Editing an antibody against MazF

The target is the bacterial mRNA interferase MazF: MVKRGDIISAVLPGDYGKPRPVLVVQSDLFDQHPSVTVLPITSHMVDAPLFRLSLDPERTGLNRPSQVMIDKATTIARKRLVQPIGRMPEDDMLRLNRLLAVFMGIVT

We start from this antibody Fv, numbered sequentially along each chain: VH: EVQLQQSGAELVKPGASVKLSCTASGFSITSSNMHWVKQRPEQGLEWIGRIRPSDGVTKYDPKFQGKATITADTSSNAAYLQLSSLTSEDTAVYFCARLTYDSSYWGQGTLVTVSS VL: DIVLTQSPASLAVSLGQRATISCRASESVETDPIDYAHWYQQKPGQPPKLLIYRLSKLQSGIPTRFSGSGSRTDFTLTINPVEADDVATYYCQQIFWDFLAFGGGTKLEIK

Every structure and every effect on binding described here comes from computation, not from experiment.

Trial 1 combines heavy-chain S31H with light-chain T31Y+F96N+D98Y, and predicted affinity decreases sharply. In the parent, our best design so far, light-chain T31 fits against target D15 and R20 and hydrogen-bonds to the target backbone at K18 and P19. A tyrosine may be too bulky there, but the variant cannot be placed reliably on MazF, and we cannot single out one edit.

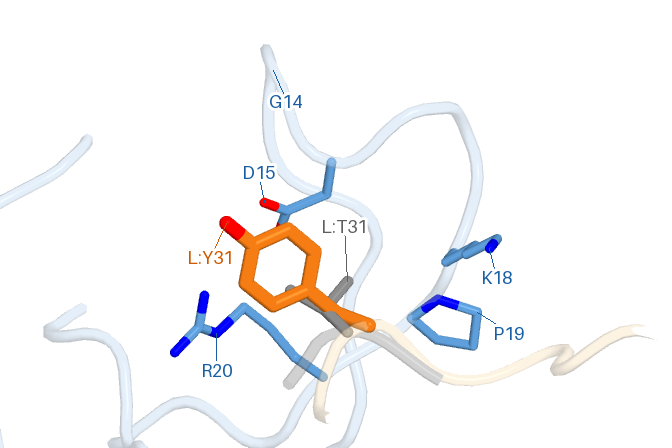
Light-chain T31Y near target D15, K18, P19 and R20, with the old side chain gray, the new one orange and the target blue. These views use one predicted model apiece and draw its polar contacts as dashes; a bond that most other predictions lack is treated as absent in the text.

Trial 2, heavy-chain D55L, is predicted to bind better. The aspartate only grazes target G86 and R87, whereas the leucine settles against G86. Glycine leaves its backbone accessible, and a nonpolar side chain can probably cover it without the cost of stripping water from a charge. This design becomes the parent.

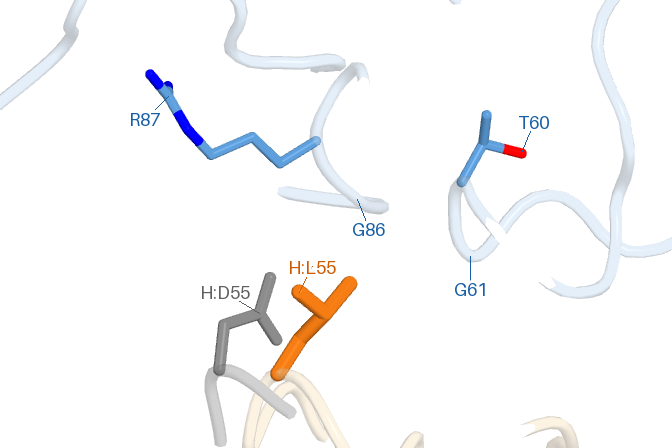
Heavy-chain D55L near target G86 and R87.

With trial 3, heavy-chain Y101A, the modelled interaction gets much weaker. The tyrosine lies against target R64 and P65, while alanine hardly reaches the surface. The ring apparently provides packing that a methyl group cannot replace, so the tyrosine stays.

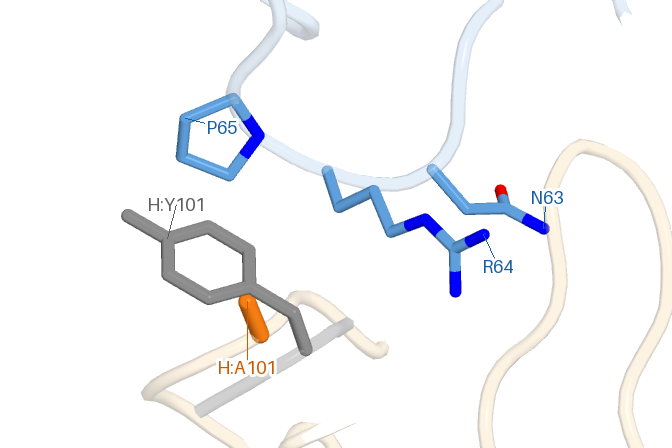
Heavy-chain Y101A near target N63, R64 and P65.

Trial 4 joins heavy-chain S31R+L55M+Y101L to light-chain I95P and is expected to hurt badly. No reliable complex emerges, so we reason from the parent. The heavy-chain Y101 ring is lost again, and proline may distort the light-chain backbone where I95 hydrogen-bonds to target R64. Either could contribute.

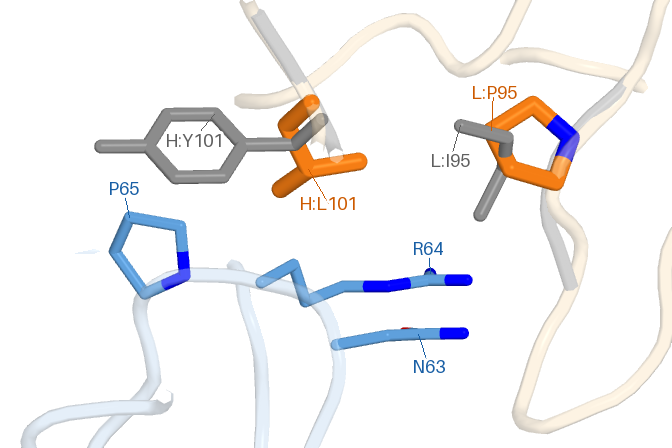
Heavy-chain Y101L and light-chain I95P, overlaid on the parent's pose near target N63, R64 and P65.

In trial 5, heavy-chain R50L comes with light-chain Y36F+I95L+W97K, and predicted affinity falls steeply. The parent's light-chain W97 nestles among target P21, T42, S43, L62, R64 and S66. Lysine would replace that broad ring with a positive charge beside an arginine. That is a plausible cause, though the edits come together and the variant's placement is uncertain.

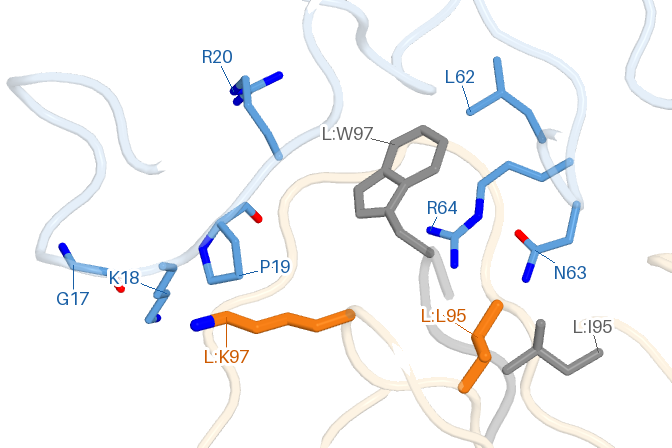
Light-chain I95L+W97K, overlaid on the parent's pose near target R20, L62, N63 and R64.

Trial 6, heavy-chain R52E with light-chain D32G+Y36S+D98S, is predicted to bind far worse. In the parent, heavy-chain R52 donates hydrogen bonds to the target backbone at P57 and E58, which glutamate cannot do. Light-chain D32 pairs with target R20 and bonds to T42 and S43, using a side chain that glycine lacks. These losses may add up, but there is no trustworthy new structure to check.

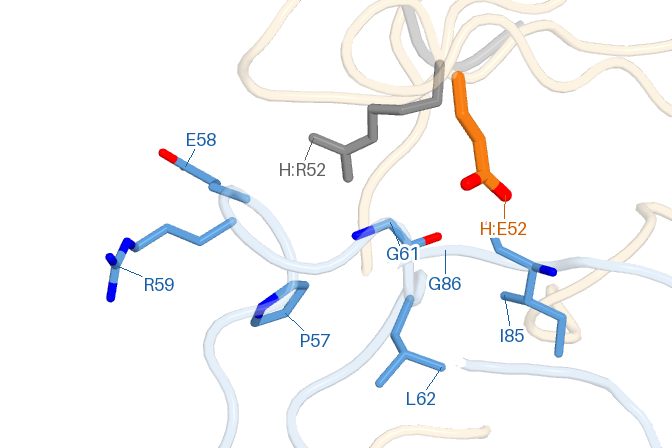
Heavy-chain R52E, overlaid on the parent's pose near target P57, E58 and G61.

Trial 7 is light-chain V29D+Y36F+I95L+W97F, and the modelled interaction gets stronger. Light-chain F36 rests on target P65 as well as R64, and light-chain L95 adds packing against target N63. Light-chain F97 keeps most of the tryptophan's contacts and gains a hydrogen bond between its backbone and that of target N63. Light-chain D29 makes no lasting contact.

A closer fit around this target loop is the likely explanation, though no edit is isolated. Notice that light-chain Y36F+I95L also appears in trial 5, which points suspicion there toward the other edits. All four present edits go into the parent.

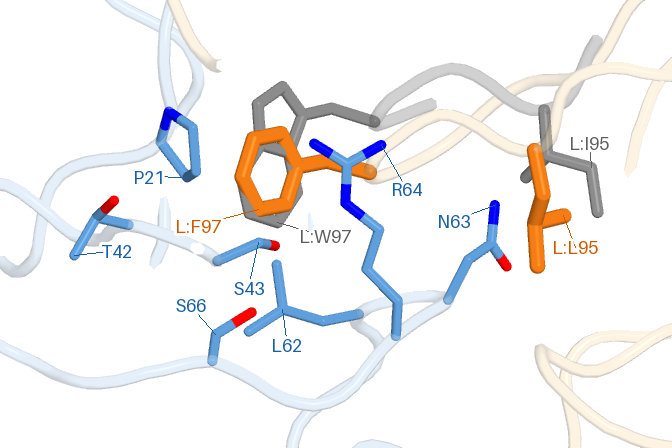
Light-chain I95L+W97F near target P21, T42, S43 and L62 to R64.

Trial 8, heavy-chain N33T, is expected to hurt. Asparagine hydrogen-bonds to target N63 and the backbone of target G61, and threonine keeps neither bond. Other contacts rearrange, with both gains and losses, but the amide's reach seems to matter. The asparagine stays.

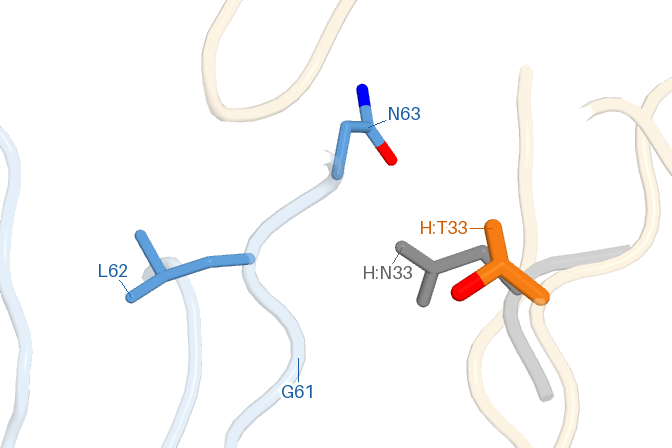
Heavy-chain N33T near target G61, L62 and N63.

In trial 9, heavy-chain H35L leaves predicted affinity about the same. Histidine merely brushes target N63 and leucine has no consistent contact, so there seems little to win or lose. The parent is unchanged.

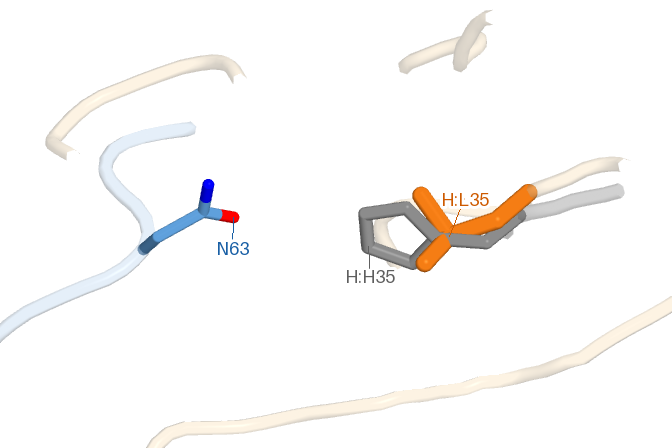
Heavy-chain H35L near target N63.

Trial 10 makes heavy-chain R52Y, and predicted affinity increases. The arginine bonds to the target backbone at P57 and E58. Tyrosine bonds to the backbone of target R59 instead, and lies across T60, G61 and G86. A flat ring plausibly suits the open surface that these glycines leave. We carry this edit forward.

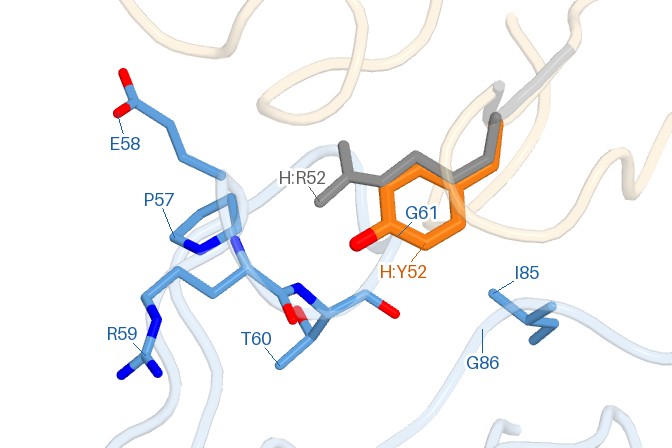
Heavy-chain R52Y near target P57 to G61 and G86.

Trial 11, light-chain L95Q, is predicted to bind much worse. Yet glutamine keeps the packing on target N63 and the bond to R64, and even adds a hydrogen bond to the N63 backbone. The contacts do not explain the result. Perhaps burying a polar amide costs more than the new bond repays.

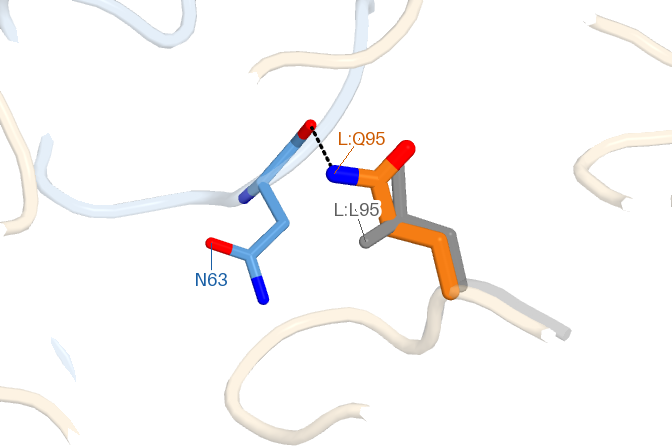
Light-chain L95Q beside target N63.

With heavy-chain L99F in trial 12, the modelled interaction gets weaker. Neither side chain has much contact with MazF, but light-chain L95 loses its packing against target N63. The larger ring may therefore act indirectly, by disturbing its neighbours. The leucine stays.

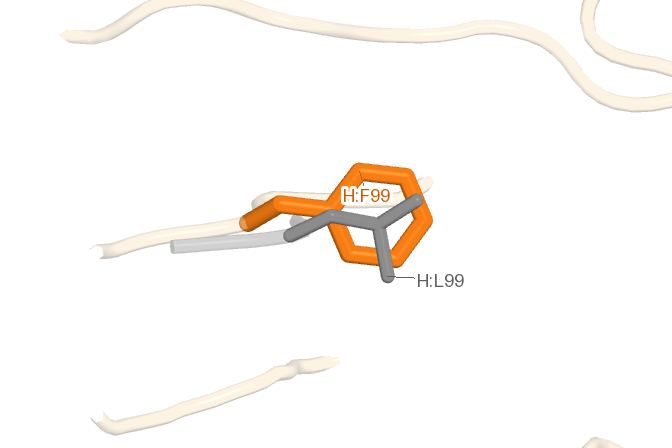
Heavy-chain L99F, with no target residue close enough to show.

Trial 13 pairs heavy-chain Y52R+L99I with light-chain L95I+F96L, and predicted affinity decreases greatly. Back as arginine, heavy-chain residue 52 gives up packing on target T60 and G86, while the edited light-chain positions keep their contacts. Undoing trial 10 probably explains some of the drop, but we cannot apportion the rest.

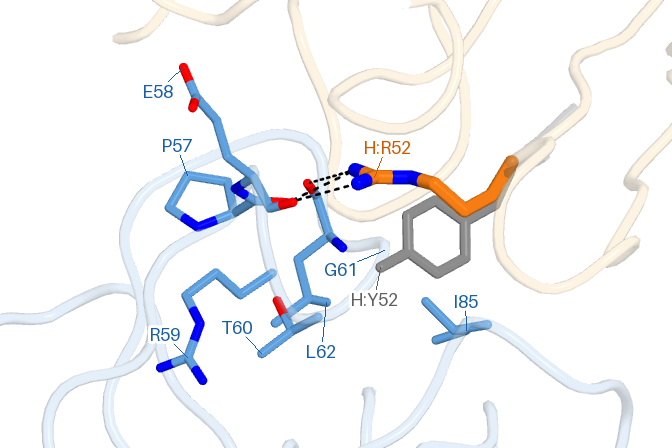
Heavy-chain Y52R near target P57 to L62.

Trial 14, heavy-chain V57M+R98E+T100V+Y101R, is expected to hurt severely. The parent's heavy-chain R98 forms a salt bridge with target E58, so glutamate would set like charges together. The heavy-chain Y101 ring, now against target P57 and P65, also disappears. Both explanations are inferences, since this variant has no dependable bound structure.

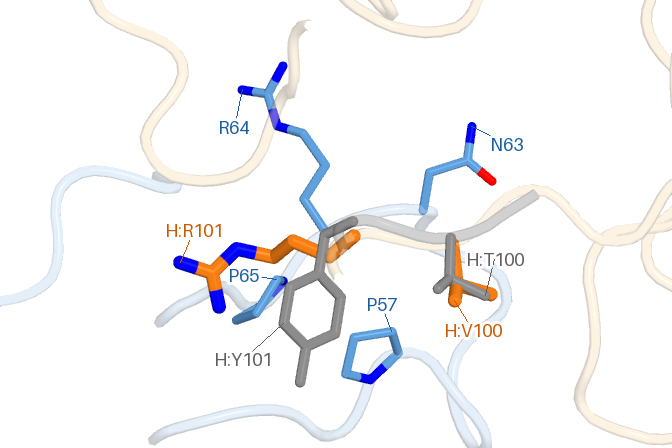
Heavy-chain T100V+Y101R, overlaid on the parent's pose near target P57, N63, R64 and P65.

Trial 15 brings heavy-chain Y52F+L55A together with light-chain T31D+D32E, and predicted binding is essentially unchanged. Both new light-chain acids form salt bridges with target R20, while heavy-chain A55 lacks the leucine's contact with target R87. Gains and losses may cancel, or the salt bridges may be worth little in water. None of these edits is kept.

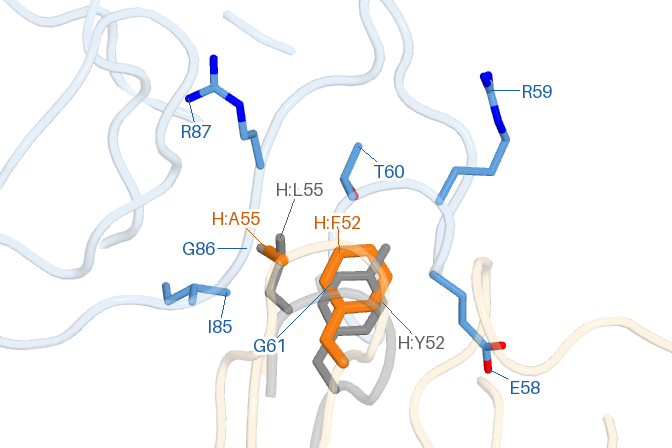
Heavy-chain Y52F+L55A near target R59 to G61, G86 and R87.

Trial 16 takes heavy-chain Y52F alone, and the modelled interaction is about as strong as before. Phenylalanine loses the hydrogen bond to target R59 but still covers T60, G61 and G86. This suggests that the ring, more than the hydroxyl, accounts for the gain in trial 10. The parent keeps its tyrosine.

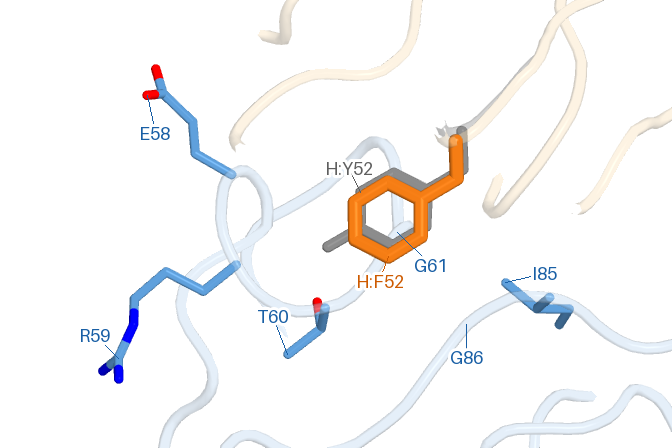
Heavy-chain Y52F near target R59, T60, G61 and G86.

The best design is therefore the one from trial 10, carrying heavy-chain R52Y+D55L and light-chain V29D+Y36F+I95L+W97F. It is predicted to bind far better than the starting antibody, and its interface is modelled with confidence.

Here is its sequence: VH: EVQLQQSGAELVKPGASVKLSCTASGFSITSSNMHWVKQRPEQGLEWIGRIYPSLGVTKYDPKFQGKATITADTSSNAAYLQLSSLTSEDTAVYFCARLTYDSSYWGQGTLVTVSS VL: DIVLTQSPASLAVSLGQRATISCRASESDETDPIDFAHWYQQKPGQPPKLLIYRLSKLQSGIPTRFSGSGSRTDFTLTINPVEADDVATYYCQQLFFDFLAFGGGTKLEIK

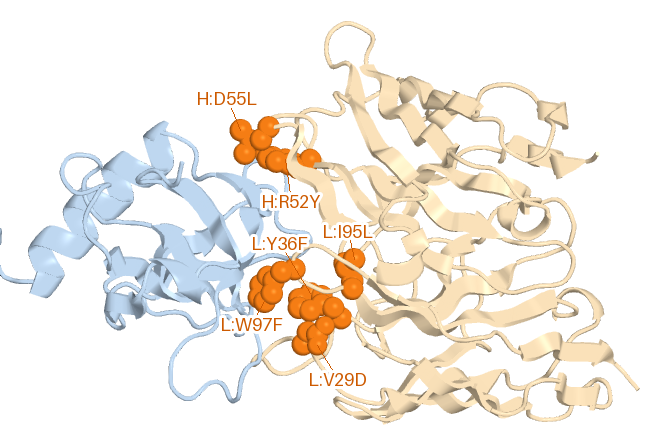
The final complex, with MazF pale blue, the antibody pale orange and the side chains changed from the start as orange spheres.

So what does MazF want from a binder? The predictions favor a close, largely nonpolar fit around the target loop from L62 to P65. Heavy-chain Y101 supplies an important ring there. Light-chain F36, L95 and F97, whose benefit we see only within a combined trial, add packing, while the light-chain backbone bonds to target N63 and R64. Over target G61 and G86, the predictions favor an aromatic ring at heavy-chain 52, either tyrosine or phenylalanine, and leucine over aspartate at heavy-chain 55.

They also favor keeping the amide of heavy-chain N33. With less direct evidence, they support complementary charges: heavy-chain R98 opposite target E58, and an acid at light-chain 32 near target R20 and S43.

What they disfavor is shrinking heavy-chain 101 to alanine, putting a polar amide at light-chain 95, enlarging heavy-chain 99 to a ring and, probably, placing a positive charge at light-chain 97. In these models, an extra hydrogen bond or salt bridge does not guarantee a gain, and the improvements all come with added packing.